An asparagine in a surface loop lay at the center of the site addressed here, on a plasmid stabilization protein from Gammaproteobacteria. A nanobody against this site was mutated in rounds, each variant being made from and compared with the reference, the best design up to that point. All structures and effects on binding came from computational prediction, and none was measured.

Target sequence: MSTVQYSRTAIKGIQKLPANIADQFRTAFQEIADNRGNWNVKKLAGREGYRLRIGGYRGIYKIEGEQVMVLVLDVGPHGGIYK

Starting nanobody: EVQLQASGGGLVQAGGSLRLSCAASGRTSSIKTNAWFRQAPGKEREFVTAILIVLQYTSYTDSVKGRFTISRDNAKNTVYLEMNSLKPEDTAVYYCATSVGGNTSNYYSPSGYDYWGQGTQVTVSS

Structure prediction before any mutation:
């Protein structure tokens, strides 16, 4: 059964997100780990891993041994709130 | 409600290459896993490879690692199996399969799949 692990950086990042966005990321990563859902994901160019986008936020993750390893959660390029 | 059409099989010399295709039609947006299985005469259908689409994970049976590559063209709803360095023991009917349910626990078993193609024969001569 696939699992989701969060790096120390990702744990800090999720704590700074709005509560509803944080919940959506937790749900999305678990669904991705279970090979389900329809989330906004792209493979990263020139490096290992993927970017999941929810609203103006993004999560960077990679797949290791059928597990989802969440590396970073922050405001993405399209976040729009700050310049 | 997904239909699968496999093609590209044939007769090839050992060491040769083939590319199999599996075209999907119907409700293809629901597909979560694409796989290839094979069945040699007198043997059970065995797992070759799969793409777990949402997880973005690809698995191969040990005997084909480094020789076979599965890929998917999303625009064409078609899955390919590139087979290189073919050996006589690769001789089999190759079946493509799809699952529309998300699951990571039984993708290497035929019971984990909802729809099957008719199969295409691959014969590798020495």
């Amino acid at each position: 059964m696939s699992t989701v692990q969060y790096s120390r950086t990702a744990i800090k990042g999720i704590q700074k997100l709005p509560a509803n966005i944080a919940d959506q990321f937790r749900t999305a990563f678990q669904e991705i780990a279970d090979n389900r859902g329809n989330w906004n994901v792209k493979k990263l160019a020139g490096r290992e891993g993927y970017r999941l986008r929810i609203g103006g936020y993004r999560g960077i993750y990679k797949i290791e041994g059928e597990q989802v390893m969440v590396l970073v959660l922050d405001v993405g390029p399209h976040g729009g709130i700050y310049k | 409600e997904v239909q699968l059409q496999a093609s590209g099989g044939g007769l090839v010399q050992a060491g040769g290459s083939l590319r199999l295709s599996c075209a999907a039609s119907g409700r293809t947006s629901s597909i979560k896993t694409n796989a290839w299985f094979r069945q040699a005469p007198g043997k059970e259908r065995e797992f070759v490879t799969a793409i777990l689409i949402v997880l973005q994970y690809t698995s191969y049976t040990d005997s084909v690692k480094g020789r076979f590559t599965i890929s998917r063209d999303n625009a064409k709803n078609t899955v390919y199996l590139e087979m290189n360095s073919l050996k006589p023991e690769d001789t089999a009917v190759y079946y493509c399969a799809t699952s529309v349910g998300g699951n990571t626990s039984n993708y290497y078993s035929p019971s984990g799949y909802d729809y099957w193609g008719q199969g295409t024969q691959v014969t590798v001569s020495s």

Residues are numbered sequentially along each chain, without an antibody numbering scheme. In the starting model, that asparagine, Asn35, formed hydrogen bonds with the nanobody's Thr33 and the backbone of Lys32 in CDR1, and with the backbone of Ile53, Val54 and Leu55 in CDR2. Nearby, the target offered Ile32 and Asp34 in a helix, Tyr50 and Ile63 in strands, and Arg36, Gly65 and Glu66 in loops. All mutations below were in the nanobody.

## Round 1: V54T+T104S

Val54 packed against the target's Ile32, Asn35 and Arg36, while Thr104 in CDR3 rested on Asp34 and Asn35. With V54T+T104S, predicted affinity decreased sharply, and the starting design remained the reference. The variant could not be placed reliably on the target. Threonine has nearly the shape of valine but trades a methyl for a hydroxyl, which may be costly beside the nonpolar Ile32. Thr104 lost a methyl too, so the cause was not isolated.

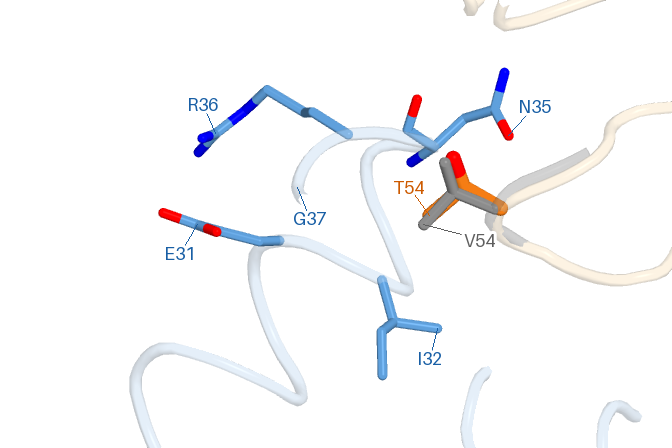
V54T overlaid on the reference pose, with the old side chain in gray, the new one in orange, and target residues including Ile32, Asn35 and Arg36 in blue. Throughout, dashed lines are the polar contacts of just the one model drawn; the text follows the consensus of the predictions, so the two can differ.

## Round 2: L52W+G102L

L52W enlarged a leucine lying against Asn35, and G102L added a side chain to a CDR3 glycine that grazed the target's Asp34, Asn35 and Arg36. A large decrease in predicted affinity followed, and both were dropped. No dependable binding mode emerged, perhaps because the mutations disturbed the fit around Asn35.

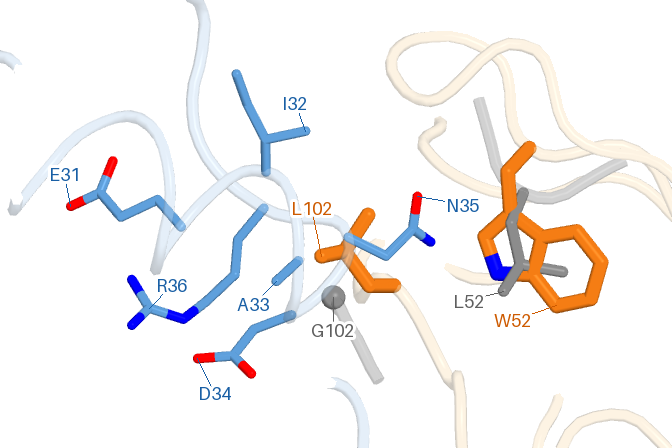
L52W+G102L overlaid on the reference pose near target Asp34, Asn35 and Arg36.

## Round 3: I53N+L55F

Ile53 met Asn35 through its backbone, and Leu55 also packed against the target's Ile32, Asn35 and Ile63. I53N+L55F decreased predicted affinity greatly and was discarded. The model gave no trustworthy complex. Backbone hydrogen bonds depend on loop shape, which a polar residue at 53 or a rigid ring at 55 might have altered.

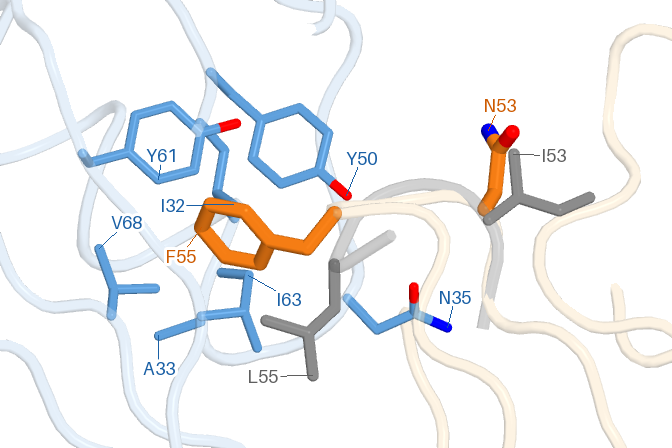
I53N+L55F overlaid on the reference pose near target Ile32, Asn35 and Ile63.

## Round 4: N103R+Y108R

N103R+Y108R placed two arginines in CDR3, where Asn103 had brushed Asp34 and Asn35 and Tyr108 had made no persistent contact. Predicted affinity increased, and this variant became the reference. Arg103 only skimmed Asp34 and Arg108 had no steady partner in this model, but the nanobody's Tyr57 gained packing against Ile63. The direct contacts explained little, although added positive charge may have suited a site bearing Asp34 and Glu66.

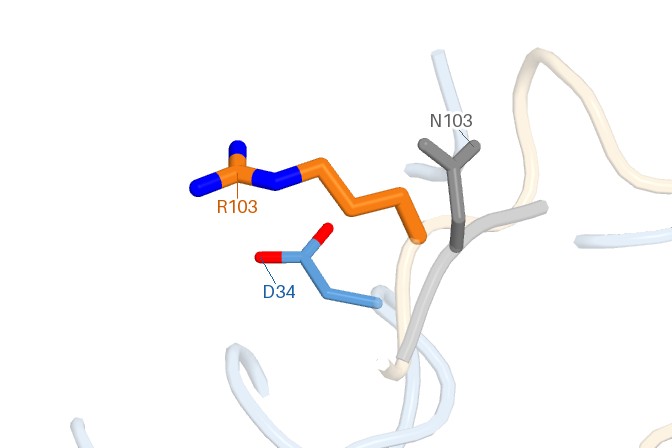
N103R beside target Asp34.

## Round 5: V54E+Y107K

V54E put an acid in place of the valine touching Ile32, Asn35 and Arg36, while Y107K replaced a CDR3 tyrosine that packed against and hydrogen-bonded to the target's Glu66. Predicted affinity decreased steeply, so the reference stood. The variant's position on the target was uncertain. Although each new charge had an opposite charge nearby, that apparently did not make up for the original side chains' fit.

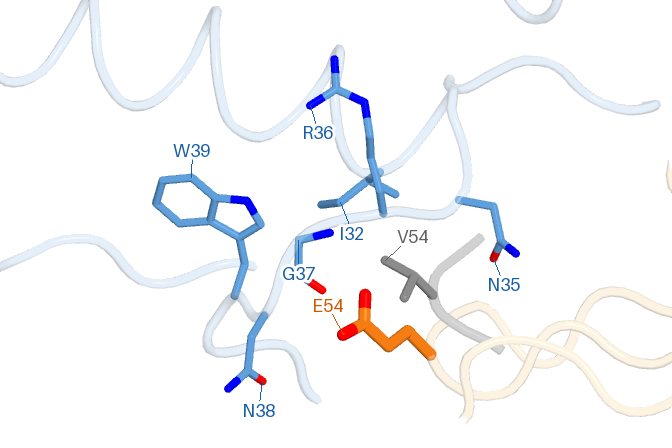
V54E overlaid on the reference pose near target Ile32, Asn35 and Arg36.

## Round 6: V54F+G102S

The valine next to Ile32 became aromatic in V54F, and the glycine skirting Asp34 to Arg36 gained a small polar side chain in G102S. The pair was rejected after a large decrease in predicted affinity. With no reliable complex to inspect, one could only infer that hydrophobicity at 54 was insufficient without the right shape, or that 102 needed glycine.

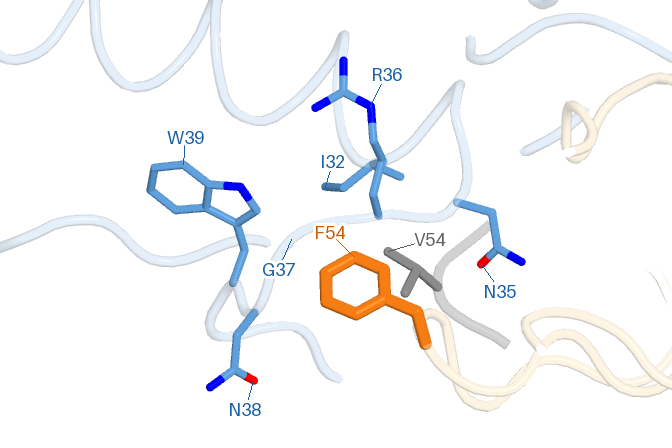
V54F near target Ile32, Asn35 and Arg36.

## Round 7: I53W+G102D

I53W changed a residue that held Asn35 by its backbone, and G102D introduced an acid where glycine had lightly touched the same target loop. Predicted affinity decreased, and neither was kept. Trp53 preserved the backbone hydrogen bond, and Asp102 packed against Arg36 without forming a salt bridge. These contacts did not account for the loss.

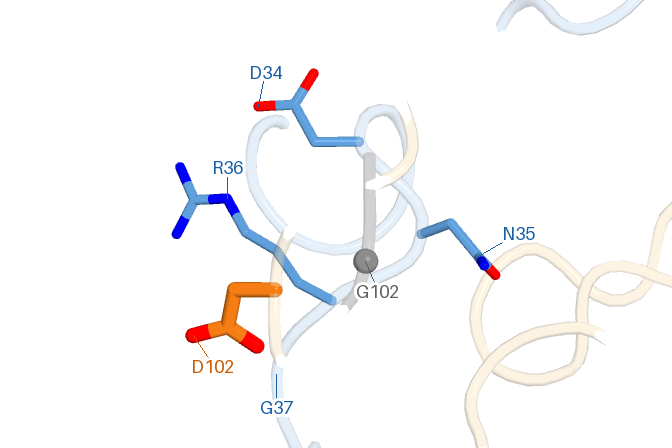
G102D near target Asp34, Asn35, Arg36 and Gly37.

## Round 8: L52V+I53V

L52V+I53V shortened two neighbors, one packing on Asn35 and the other hydrogen-bonded to it. The decrease in predicted affinity was large, and the reference was retained. Despite the conservative chemistry, no convincing binding mode was found. The full side chains may have been needed to cover Asn35 or to brace CDR2.

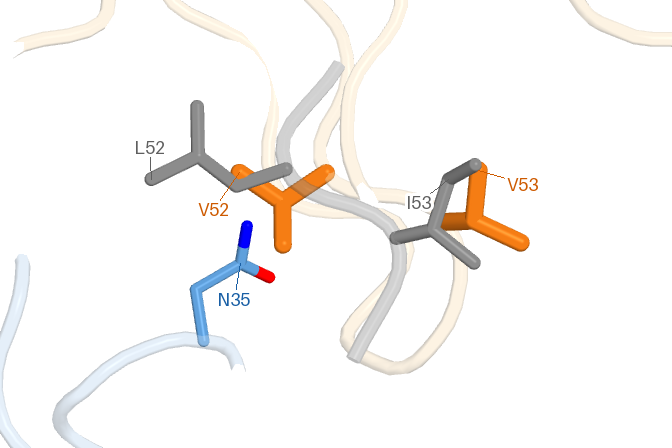
L52V+I53V overlaid on the reference pose beside target Asn35.

## Round 9: Y57S+G102L

Tyr57 in CDR2 lay across the target's Ile63, Gly65 and Glu66, whereas Gly102 made only glancing contacts. Y57S+G102L decreased predicted affinity substantially and was set aside. Ser57 barely reached Gly65, and Leu102 merely brushed Asp34 and Asn35. Losing the ring's broad packing surface was a likely cause, with the leucine supplying little in return.

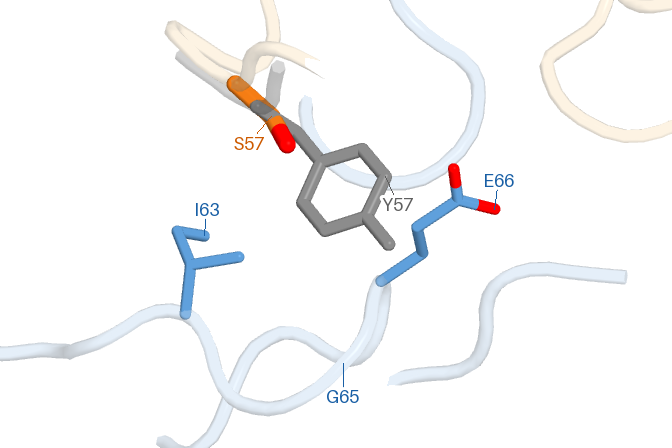
Y57S near target Ile63, Gly65 and Glu66.

## Round 10: L52H+G102I

L52H put a polar ring where leucine had covered Asn35, and G102I put a branched side chain at the glycine bordering that loop. Predicted affinity decreased heavily, leaving the reference in place. The model could not settle on a complex. Leucine's particular shape may have mattered, or isoleucine may have restricted a backbone that glycine had left flexible.

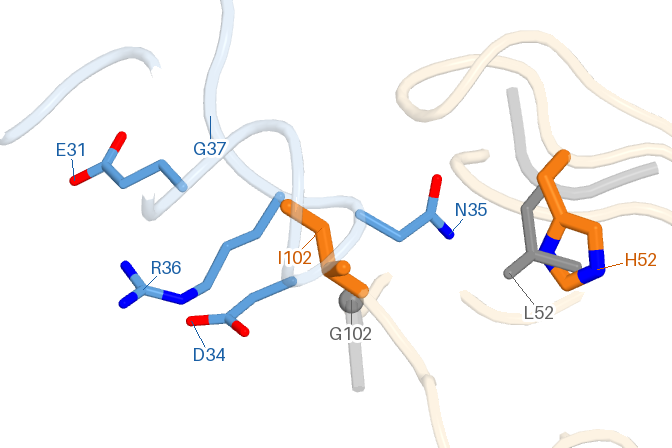
L52H+G102I overlaid on the reference pose near target Asp34, Asn35 and Arg36.

## Round 11: Q56L+T104S

Gln56 in CDR2 leaned on the target's Tyr50, and Thr104 in the reference rested on Asp34. Q56L+T104S brought a decrease in predicted affinity and was not adopted. Leu56 still packed on Tyr50, but Ser104 had no lasting contact, suggesting that threonine's methyl helped it sit against Asp34. Because a complex was still modelled with T104S, V54T became the likelier source of the disruption in round 1.

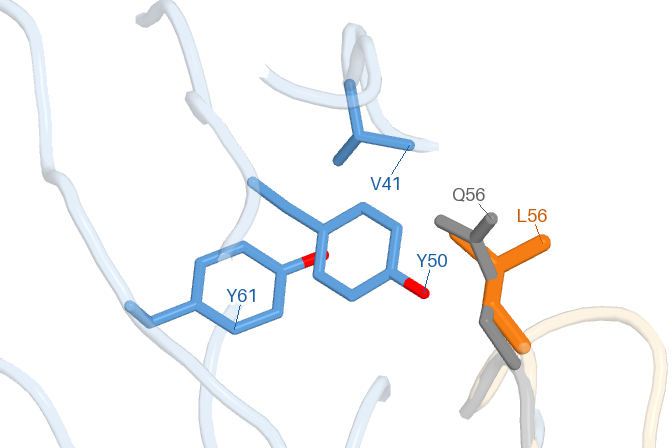
Q56L near target Val41, Tyr50 and Tyr61.

## Round 12: V54K+T104S

V54K exchanged the valine against Ile32, Asn35 and Arg36 for a long cation, and T104S trimmed the threonine on Asp34. Predicted affinity decreased drastically, and the pair was abandoned. No credible placement remained. Lysine was the stronger suspect, since it brought length and charge into an apparently close-fitting spot beside the positive Arg36.

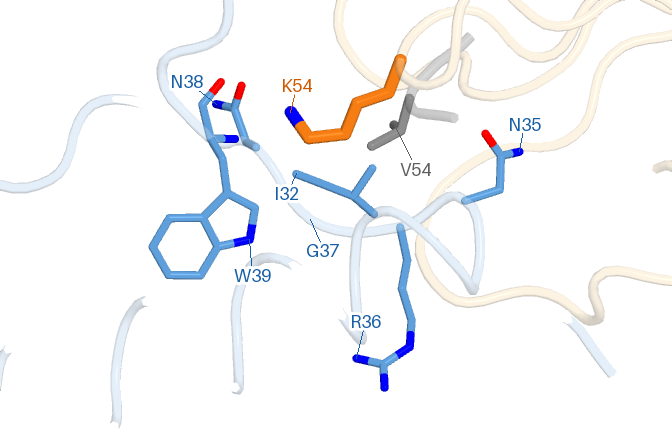
V54K overlaid on the reference pose near target Ile32, Asn35 and Arg36.

## Round 13: V54Q+Y107F

V54Q offered a neutral amide to valine's partners Ile32, Asn35 and Arg36, while Y107F removed the hydroxyl from the tyrosine hydrogen-bonded to Glu66. The result was a large decrease in predicted affinity, and the reference stayed. The binding mode was unresolved. Glutamine probably fitted poorly at 54, and phenylalanine could not donate tyrosine's side-chain hydrogen bond, so either could have contributed.

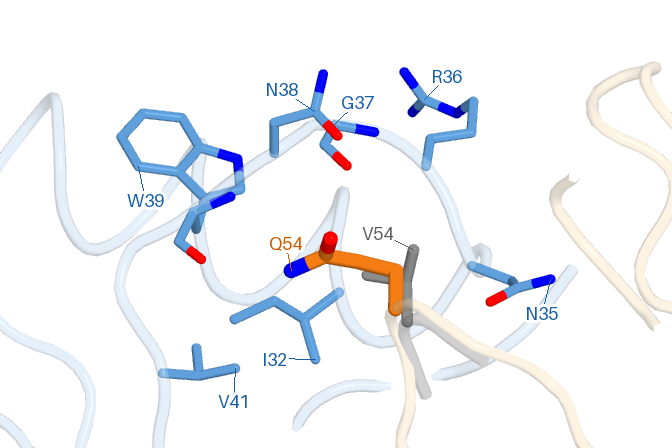
V54Q near target Ile32, Asn35 and Arg36.

## Round 14: V54L+G102L

V54L lengthened the valine on Ile32, Asn35 and Arg36 by one carbon, and G102L again filled out the lightly contacting glycine. Predicted affinity decreased severely, and neither mutation survived. This variant lacked a reliable complex, whereas G102L had allowed one in round 9. That pointed toward position 54, which seemed to require valine's compact shape as well as its nonpolar character.

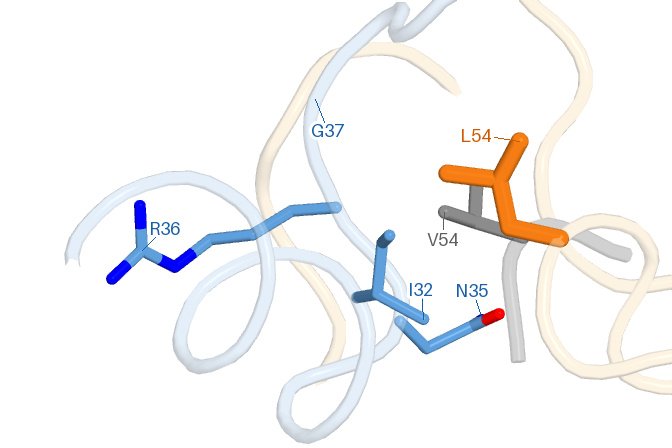
V54L overlaid on the reference pose near target Ile32, Asn35, Arg36 and Gly37.

## Round 15: K32T+Q56L

The nanobody's Lys32 bonded to Asn35 through its backbone, and Gln56 packed on Tyr50. Under K32T+Q56L, predicted affinity decreased greatly, so the reference was unchanged. Thr32 and Leu56 both kept those interactions, which left the loss unexplained by contacts. Removing a positive charge or reshaping CDR1 was a possible cause, though Q56L may have shared the cost.

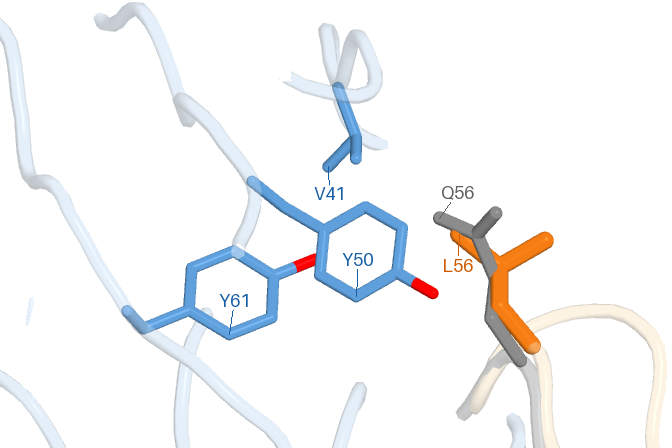
Q56L near target Val41, Tyr50 and Tyr61.

## Round 16: Q56G+G101H

Q56G removed the side chain resting on Tyr50, and G101H added one to a CDR3 glycine with no regular target contact. Predicted affinity increased, making this variant the new reference. Gly56 formed a backbone hydrogen bond to Tyr50, while His101 just grazed Arg36. Glycine may have let the backbone approach or turn in a way that glutamine and leucine did not, although its effect was not separated from that of His101.

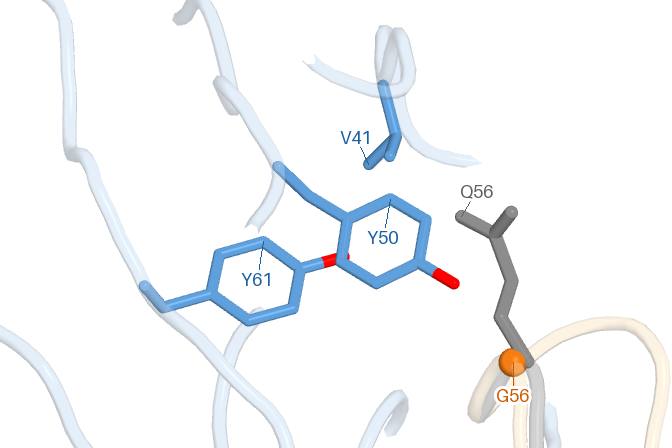
Q56G near target Val41, Tyr50 and Tyr61.

## Round 17: Y107R+R108H

In the new reference, Tyr107 packed against and hydrogen-bonded to Glu66, and Arg108 now formed a salt bridge with it. Y107R+R108H decreased predicted affinity and was not carried forward. Arg107 took over the salt bridge, but His108 made no stable contact, and Thr104 lost its packing on Asp34. A lone arginine apparently served Glu66 less well than tyrosine and arginine together.

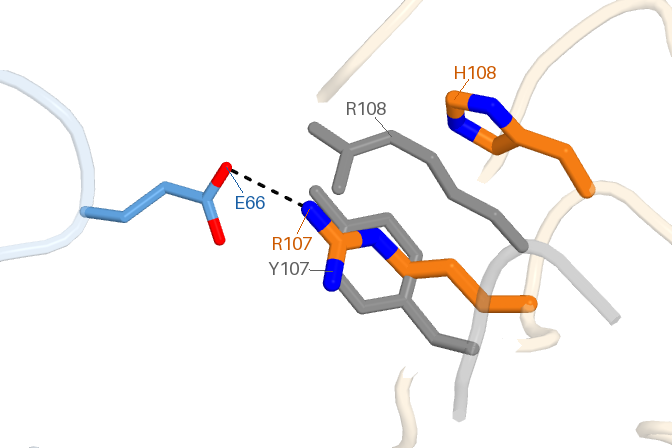
Y107R+R108H beside target Glu66.

## What the predictions favored

The best design came from round 16 and carried Q56G+G101H+N103R+Y108R. Its predicted affinity was far higher than that of the start, and its interface was modelled with confidence.

Final nanobody: EVQLQASGGGLVQAGGSLRLSCAASGRTSSIKTNAWFRQAPGKEREFVTAILIVLGYTSYTDSVKGRFTISRDNAKNTVYLEMNSLKPEDTAVYYCATSVHGRTSNYRSPSGYDYWGQGTQVTVSS

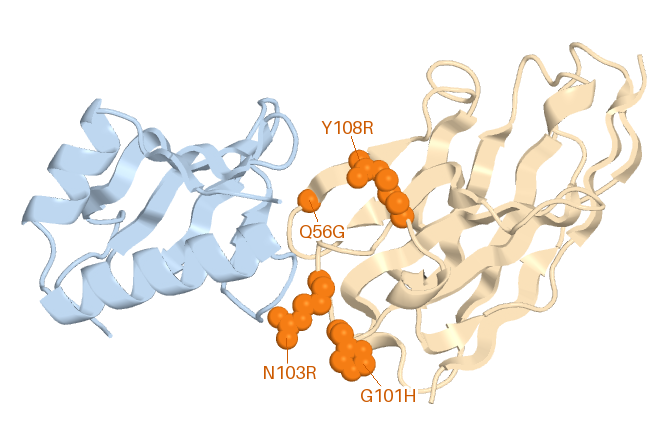
The whole final complex, with the target in pale blue, the nanobody in pale orange, and side chains that differ from the start as orange spheres.

Since mutations always came in pairs, the preferences of single positions remained inferences. The predictions favored a binder that enclosed the target's Asn35 with hydrogen bonds from Thr33 and the backbone of Lys32, Ile53, Val54 and Leu55, supported by packing from Leu52. Compact, nonpolar Val54 and aliphatic Leu55 covered the target's Ile32, with Leu55 also reaching Ile63. Around this core, the models preferred glycine at 56 for a backbone bond to Tyr50, an aromatic ring at 57 over Ile63, Gly65 and Glu66, and threonine at 104 against Asp34. Glu66 was best served by a hydrogen-bonding tyrosine at 107 together with arginine at 108. His101 and Arg103 accompanied the gains without making substantial contacts.

The predictions argued against changing the size, shape or polarity of residues 52 to 55, even conservatively, and against adding a side chain at 102, shrinking 57 or 104, or replacing Lys32 or Tyr107. They favored preserving the close fit around Asn35 and seeking additional polar contacts at the edges of the site, with Tyr50 and Glu66.